# Mutations at the interface of a 73-residue minibinder and a MobC family relaxosome protein

## The target and its site

The target was a MobC family plasmid mobilization relaxosome protein from Ruminococcus sp.; the chain modelled may be one domain of it. Proteins of this family assist in the transfer of mobile plasmids.

Target sequence: MPMAKDTVERKIYFDRKEWNEVCRRAEITGKKPNKFVREMAVFGEVKYYDISAYLSLVYDLRSIGENVNQIAKVANSTKSVYEKDVMDLKTELKKLEGVFENYFKELEYVPIE

Starting binder sequence: SFFTLDMYDEMKKEASELLDKYGEANITLEGIFYLKELPGKIFRPRMTFNFSRINGEVVLSDLDISLEPIEIQ

A model of the two together, with the target as the first chain:
Amino acid sequence: MPMAKDTVERKIYFDRKEWNEVCRRAEITGKKPNKFVREMAVFGEVKYYDISAYLSLVYDLRSIGENVNQIAKVANSTKSVYEKDVMDLKTELKKLEGVFENYFKELEYVPIE
Amino acid sequence: SFFTLDMYDEMKKEASELLDKYGEANITLEGIFYLKELPGKIFRPRMTFNFSRINGEVVLSDLDISLEPIEIQ
């Protein structure tokens, strides 16, 4: 049962350097080069921005969490709460506050039960 | 805003009560986020604050942060 697909074939020429860059970018996104080109032409930069913004957010949150946990570990191991540790914690929590203000257009807090 | 320093101060008050009643205190913030570059995409971040008492003071002993993206269509 042959079915004619409603598709169009086009030849597109790339300089060698252009194609190498396409392949490099496709690898970053985990896509095959031809699929990457097709998606970029149809959907544009939206998918790329999504990944980049998400990765930046994850990186910032992870960094803050690690710093907070380092401060907490010291306080717990020494059985003491020093003024410097309180100030350092406040600094990291201020960064955390700023991350959510800077990355999100709309934010809704769900109450704790 | 999803998290503020004022909210953290309120968490410490609640944590003090939980530590007195149960000997442990963890408080989770869970929310819904919209990204300006992804209209219609929803993330559900989760932050769990764990508190303990050191020399009578309520202190943060651990913070777990996760951000699970919703799949793009």

The site combined greasy helical surfaces, including target residues Leu57, Leu61, Leu93, Leu96 and Phe100, with a strand running from Leu107 to Pro111. The binder's first helix and the loop before it lay near Leu93, and its strand 1 formed backbone hydrogen bonds with the target strand. Its strands 2 and 3 covered much of the remaining helical surface. Charged target residues, among them Lys90, Glu97, Lys105 and Glu106, lined parts of the site.

Structures and binding effects alike were computed, not measured; plausible as they may be, they remain predictions. Each mutant was compared with the running best, which at first was the starting design.

## The hydrophobic center: Met47, Phe3 and Phe33

The first mutation was Met47 to Asn, in binder strand 2. Met47 packed against target residues Leu96 and Phe100. In simulations of the complex with the target, the mutant was predicted to bind less favorably than the running best, which stayed unchanged. Asn47 made only slight contact with the same two residues, and binder Phe33 lost its packing on Phe100. A short polar side chain probably suited this greasy patch poorly, even though binder Asp9 gained a salt bridge with target Lys90.

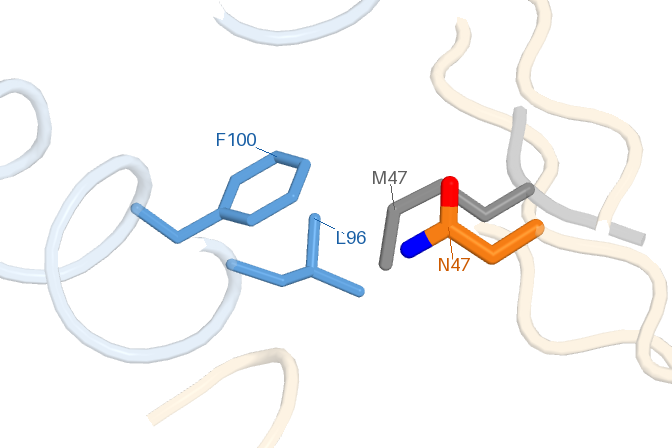
Met47 to Asn in close-up, with the old side chain gray, the new one orange and target residues Leu96 and Phe100 blue. In every panel, a dashed line is a polar contact in that particular model; the text goes by what most predictions agree on, which may be fewer bonds.

The next mutant paired Phe3 to Arg, in the loop before helix 1, with Phe33 to Ile, in strand 1. Phe3 packed on target Leu93, Leu96 and Glu97; Phe33 packed on Phe100, Phe104 and Leu107. Once both mutations were adopted, the binder was predicted to bind the target far more loosely, and neither was kept. The pose shifted, Arg3 merely brushed Glu97, and Ile33 packed on Phe100 and Tyr103. Losing two aromatic rings from a hydrophobic surface may explain the drop, but the pair cannot be separated.

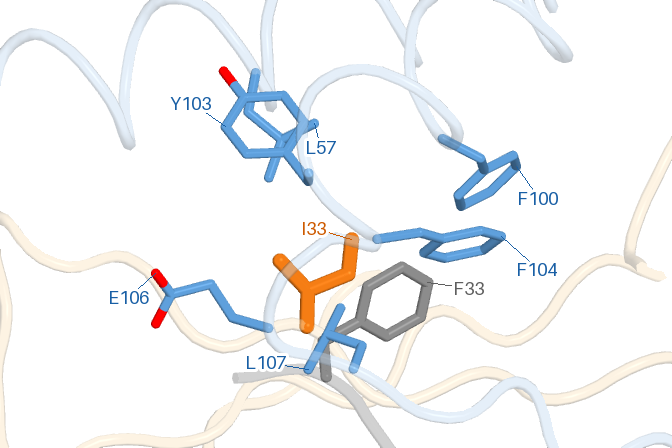
Phe33 to Ile in close-up, with target residues Leu57, Phe100, Tyr103, Phe104, Glu106 and Leu107.

## The rim: Asp62, Glu37 and Ile70

Asp62 to Trp came next, in strand 3, where Asp62 made only marginal contact with target Asn69 and Ala72. With Trp62 swapped in, the design ended up a stronger binder by prediction and became the running best. Yet Trp62 touched the same two residues just as lightly. The listed contacts therefore do not explain the gain.

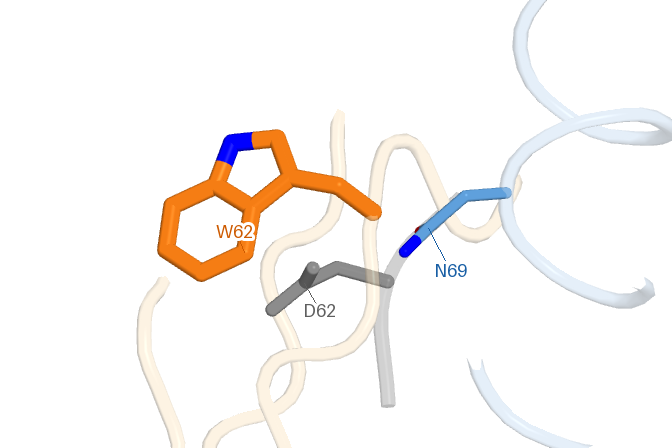
Asp62 to Trp in close-up, with target residue Asn69.

On that design, a double mutant combined Glu37 to Lys, in the loop after strand 1, with Ile70 to Arg, near the carboxyl end. Glu37 had no steady target contact, while Ile70 packed on target Tyr54. Scored together, the two mutations drew a predicted verdict of inconsequential, and the running best stood. Lys37 formed a salt bridge with target Glu106, as opposite charges allow, but Arg70 held no steady contact. The gain at one position may have offset the loss at the other.

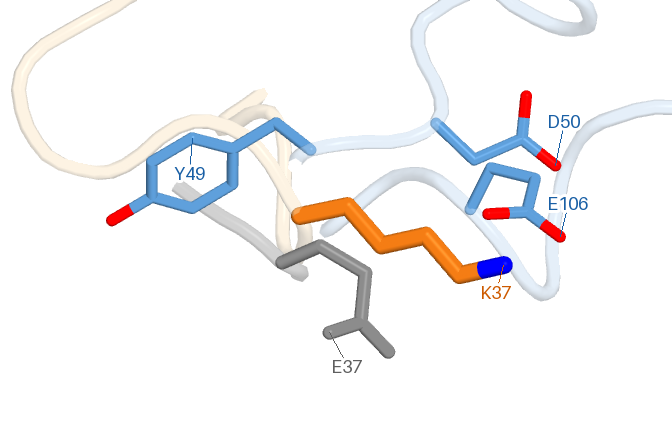
Glu37 to Lys in close-up, with target residues Tyr49, Asp50 and Glu106.

## Strands 1 and 2 and the first helix: Phe43, Tyr8, Leu35 and Met47

Phe43 to Leu, in strand 2, was tested together with Glu71 to Ala, near the carboxyl end. Phe43 packed on target Tyr54, Leu57 and Leu61; Glu71 had no steady contact. In simulations of the complex, this mutant was predicted to bind about as favorably as the running best, so the design was not changed. Leu43 packed on Phe104 instead, and Ala71 still touched nothing steadily. Leucine is smaller than phenylalanine but also hydrophobic, which may be why the swap was tolerated.

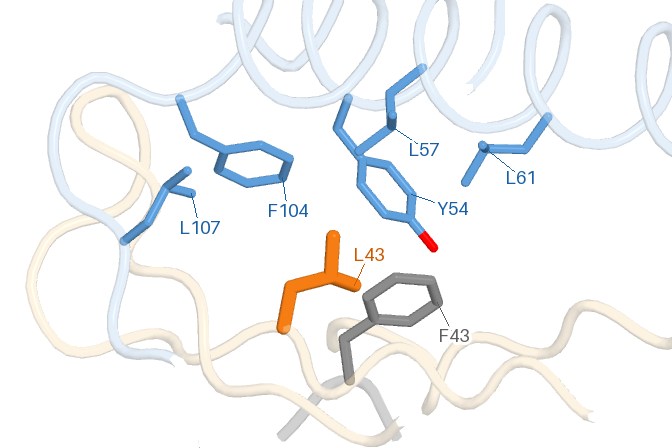
Phe43 to Leu in close-up, with target residues Tyr54, Leu57, Leu61, Phe104 and Leu107.

Another double mutant carried Tyr8 to Phe, in helix 1, and Ile32 to Ser, in strand 1. Tyr8 packed on target Leu93, and the side chain of Ile32 lightly touched Glu108 and Val110. Once these mutations were adopted, the binder was predicted to bind the target much as before, and neither was carried forward. Phe8 kept the packing on Leu93, while Ser32 had no steady contact. Phenylalanine retains the aromatic ring and loses only the hydroxyl, so the hydroxyl of Tyr8 probably mattered little.

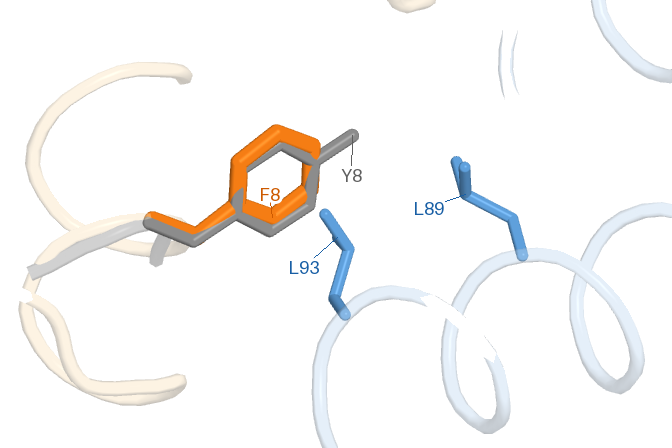
Tyr8 to Phe in close-up, with target residues Leu89 and Leu93.

Leu35 to Lys, in strand 1, was then joined to Met47 to Trp, in strand 2. Leu35 had no steady target contact in the running best, and Met47 packed on Leu96 and Phe100. With both swapped in, the design was predicted to end up a stronger binder, and it became the running best. The pose shifted. Trp47 packed on Leu61, Leu96, Val99 and Phe100, while Lys35 made slight contact with Lys105 and Glu106. The large aromatic side chain probably helped by covering more hydrophobic surface, though the two mutations were never tested apart.

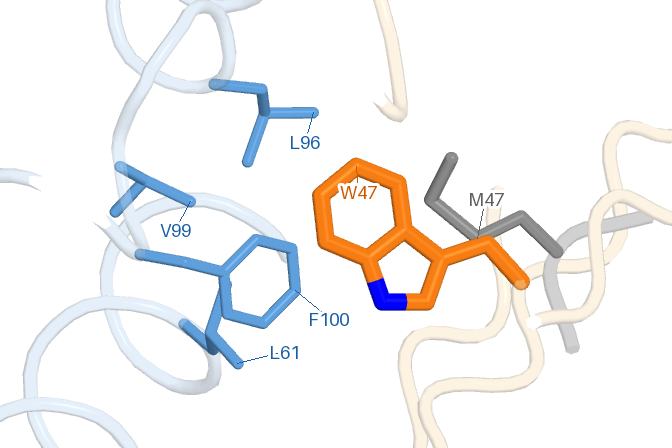
Met47 to Trp in close-up, with target residues Leu61, Leu96, Val99 and Phe100.

## The edge near Asn76: Ser52 and Ser61

From this design, Ser52 to Thr was tried in strand 2, where Ser52 grazed target Asn76. Scored against the running best, the mutant's predicted verdict was inconsequential, and Ser52 was retained. Thr52 grazed Asn76 in the same way. Threonine keeps the hydroxyl and adds only a methyl group, a small change at a lightly used position.

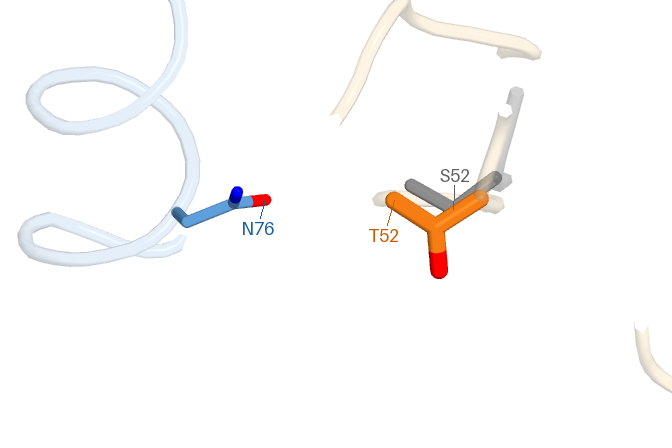
Ser52 to Thr in close-up, with target residue Asn76.

Ser61 to Gly, in strand 3, altered a residue that lightly touched target Ala72 and Asn76. In simulations of the complex, the mutant was predicted to bind about as favorably as the running best, and Ser61 was kept. Gly61 still skimmed both residues, while binder Ser52 and Leu60 gained hydrogen bonds to Asn76. With so little contact from Ser61 to begin with, removing its side chain probably cost little.

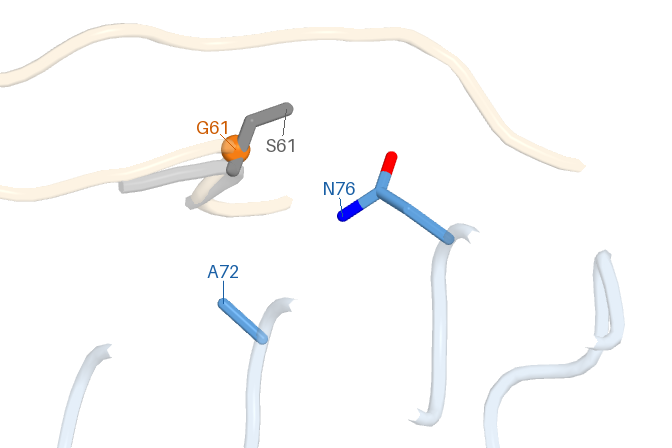
Ser61 to Gly in close-up, with target residues Ala72 and Asn76.

## The ends of the site: Arg44, Phe2, Ile65 and Glu37

Arg44 to Met was next, in strand 2, where Arg44 packed on target Ile112. Once the mutation was adopted, the binder was predicted to bind the target about as before, and Arg44 stayed in the design. Met44 also packed on Ile112. Both side chains are long, and the charge of arginine seemed unnecessary for this contact.

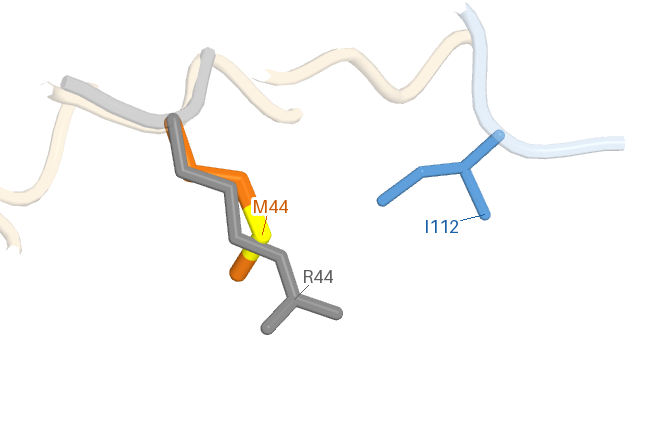
Arg44 to Met in close-up, with target residue Ile112.

Phe2 to His, in the loop before helix 1, was combined with Ile65 to Pro, in strand 3. Phe2 packed on target Phe100 and Tyr109, and Ile65 on Leu61 and Leu96. With both swapped in, the design ended up a far weaker binder by prediction, and the pair was dropped. The modelled pose was too uncertain for new contacts to be read. Proline lacks the backbone N–H that strands use for hydrogen bonding, and histidine is more polar than phenylalanine; either change could have contributed.

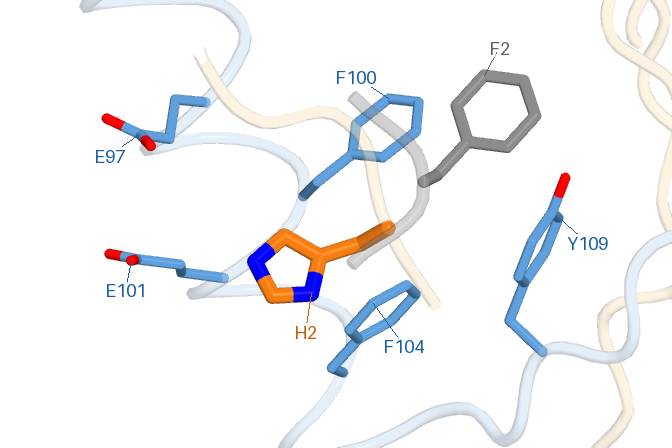
Phe2 to His in close-up, with target residues Glu97, Phe100, Glu101, Phe104 and Tyr109.

Glu37 to Asn returned to the loop after strand 1. In the running best, Glu37 lay close to target Glu106, which carries the same negative charge. Scored alone, the mutation had a predicted verdict of inconsequential, and Glu37 remained. Asn37 lightly touched Glu106. Removing the like charge might have been expected to help, but any benefit was too small to show.

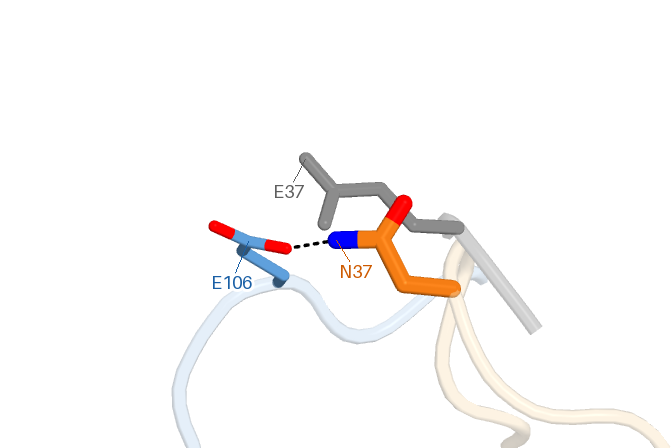
Glu37 to Asn in close-up, with target residue Glu106.

## The strand 2 contacts revisited: Phe43 and Arg44

Phe43 to Tyr was paired with Met11 to Leu, in helix 1. Phe43 now packed on target Tyr54, Leu57, Phe100 and Phe104, while Met11 had no steady contact. In simulations of the complex, the mutant was predicted to bind less favorably than the running best, which was left unchanged. Tyr43 packed on Tyr54, Phe104 and Leu107, and Leu11 still lacked a steady contact. The added hydroxyl may have fitted poorly among these largely hydrophobic neighbors.

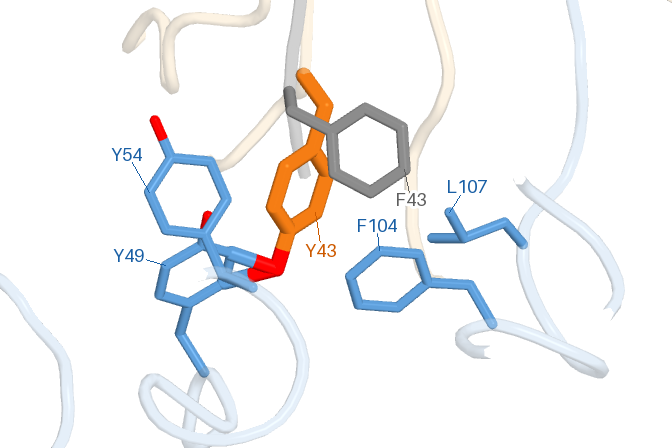
Phe43 to Tyr in close-up, the old binder laid onto the new pose, with target residues Tyr49, Tyr54, Phe104 and Leu107.

Phe43 to Ser followed, together with Asp9 to Tyr, in helix 1. Phe43 had the same four packing partners, and Asp9 only lightly touched target Lys90. Once both mutations were adopted, the binder was predicted to bind the target far more loosely, and both were rejected. No reliable pose emerged. Serine is too small and polar to replace the packing of a phenylalanine, a likely contributor, although the part played by Tyr9 is unresolved.

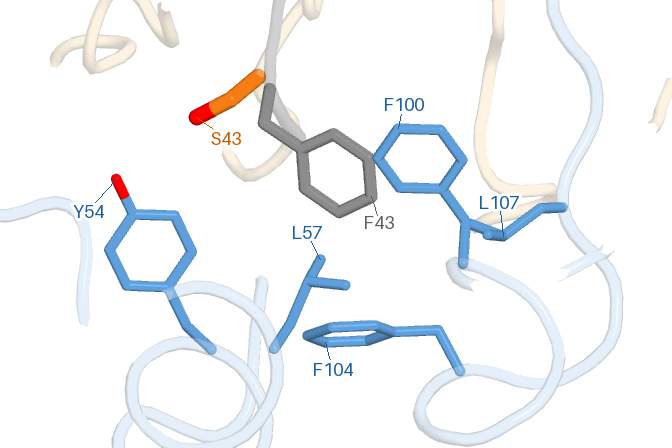
Phe43 to Ser in close-up, the variant laid onto the earlier design's pose, with target residues Tyr54, Leu57, Phe100, Phe104 and Leu107.

Arg44 to Asn again changed the residue packed on target Ile112. With Asn44 swapped in, the design ended up a weaker binder by prediction, and Arg44 was kept. Asn44 had no steady target contact, and neighboring Phe43 lost its packing on Leu57 and Phe100. Asparagine is shorter than arginine or methionine, so it probably could not maintain the contact with Ile112.

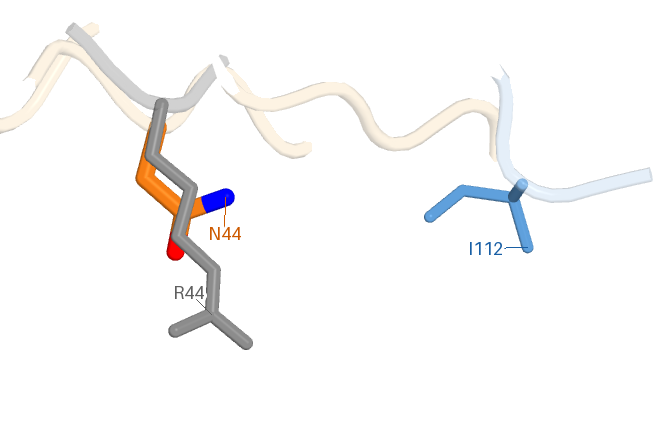
Arg44 to Asn in close-up, with target residue Ile112.

## The amino-terminal face: Phe3, Tyr8 and Pro69

Phe3 to Trp was tested alone in the loop before helix 1, where Phe3 packed on target Leu93 and Leu96. Scored against the running best, the mutation was predicted to be strongly detrimental, and Phe3 stayed. The model gave no trustworthy placement for Trp3. Tryptophan is aromatic too, but larger, so a lack of room is a possible cause.

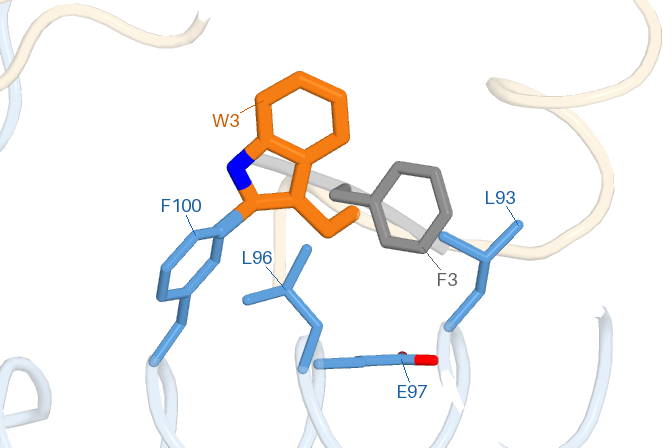
Phe3 to Trp in close-up, with target residues Leu93, Leu96, Glu97 and Phe100.

Tyr8 to Met, in helix 1, was combined with Pro69 to Thr, in the loop after strand 3. Tyr8 packed on target Leu93, and Pro69 lightly touched Tyr54. In simulations of the complex, the mutant was predicted to bind far less favorably than the running best, and neither mutation was accepted. The pose was again too uncertain to interpret. Methionine is hydrophobic but lacks an aromatic ring, which may have mattered, though Thr69 could also have contributed.

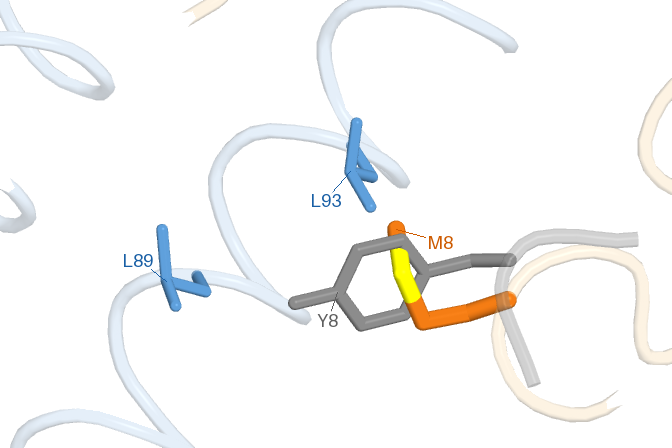
Tyr8 to Met in close-up, with target residues Leu89 and Leu93.

## The final design and what this target wants

The overall best was the design carrying Asp62 to Trp, Leu35 to Lys and Met47 to Trp, predicted to bind far better than the starting design.

Final binder sequence: SFFTLDMYDEMKKEASELLDKYGEANITLEGIFYKKELPGKIFRPRWTFNFSRINGEVVLSWLDISLEPIEIQ

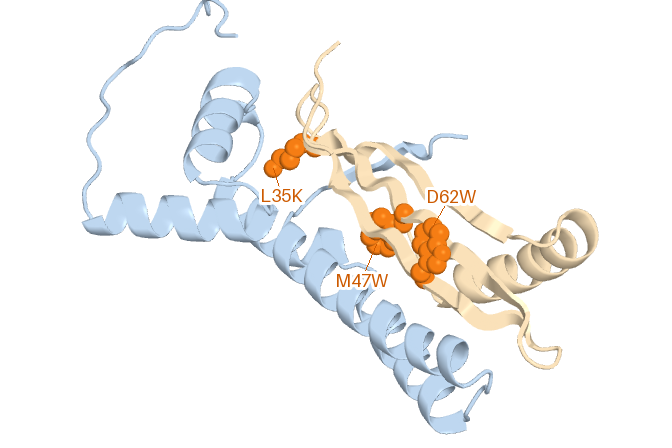
The whole final complex, with the target pale blue, the binder pale orange and the side chains that differ from the start shown as orange spheres.

The predictions favored a binder that buries hydrophobic side chains against the target's helices while pairing its strand 1 with the target's strand. In the final model, Glu30, Ile32 and Tyr34 made backbone hydrogen bonds with Ile112, Val110 and Glu108.

Position 47 appeared central. It favored a large hydrophobic side chain against Leu96 and Phe100: asparagine was worse, and tryptophan came with a gain, shared with Lys35. Position 43 favored a hydrophobic side chain. Leucine was tolerated in an earlier design, whereas tyrosine and serine accompanied losses, each alongside a second mutation. Position 3 favored phenylalanine over tryptophan, and arginine there was part of a failed pair. Position 8 seemed to need an aromatic ring more than a hydroxyl, although both of its mutations were tested in pairs.

At position 44, a long side chain reaching Ile112 was favored, charged or not. Position 37 tolerated either charge or none, so a salt bridge to Glu106 brought no clear benefit. Positions 52 and 61 accepted small changes. Tryptophan at position 62 was favored for reasons the contacts did not reveal.

The predictions advise against short polar side chains at positions 43, 44 and 47, and urge caution with proline in strand 3 and with the loss of Phe2 or Phe33, whose separate effects remain unknown.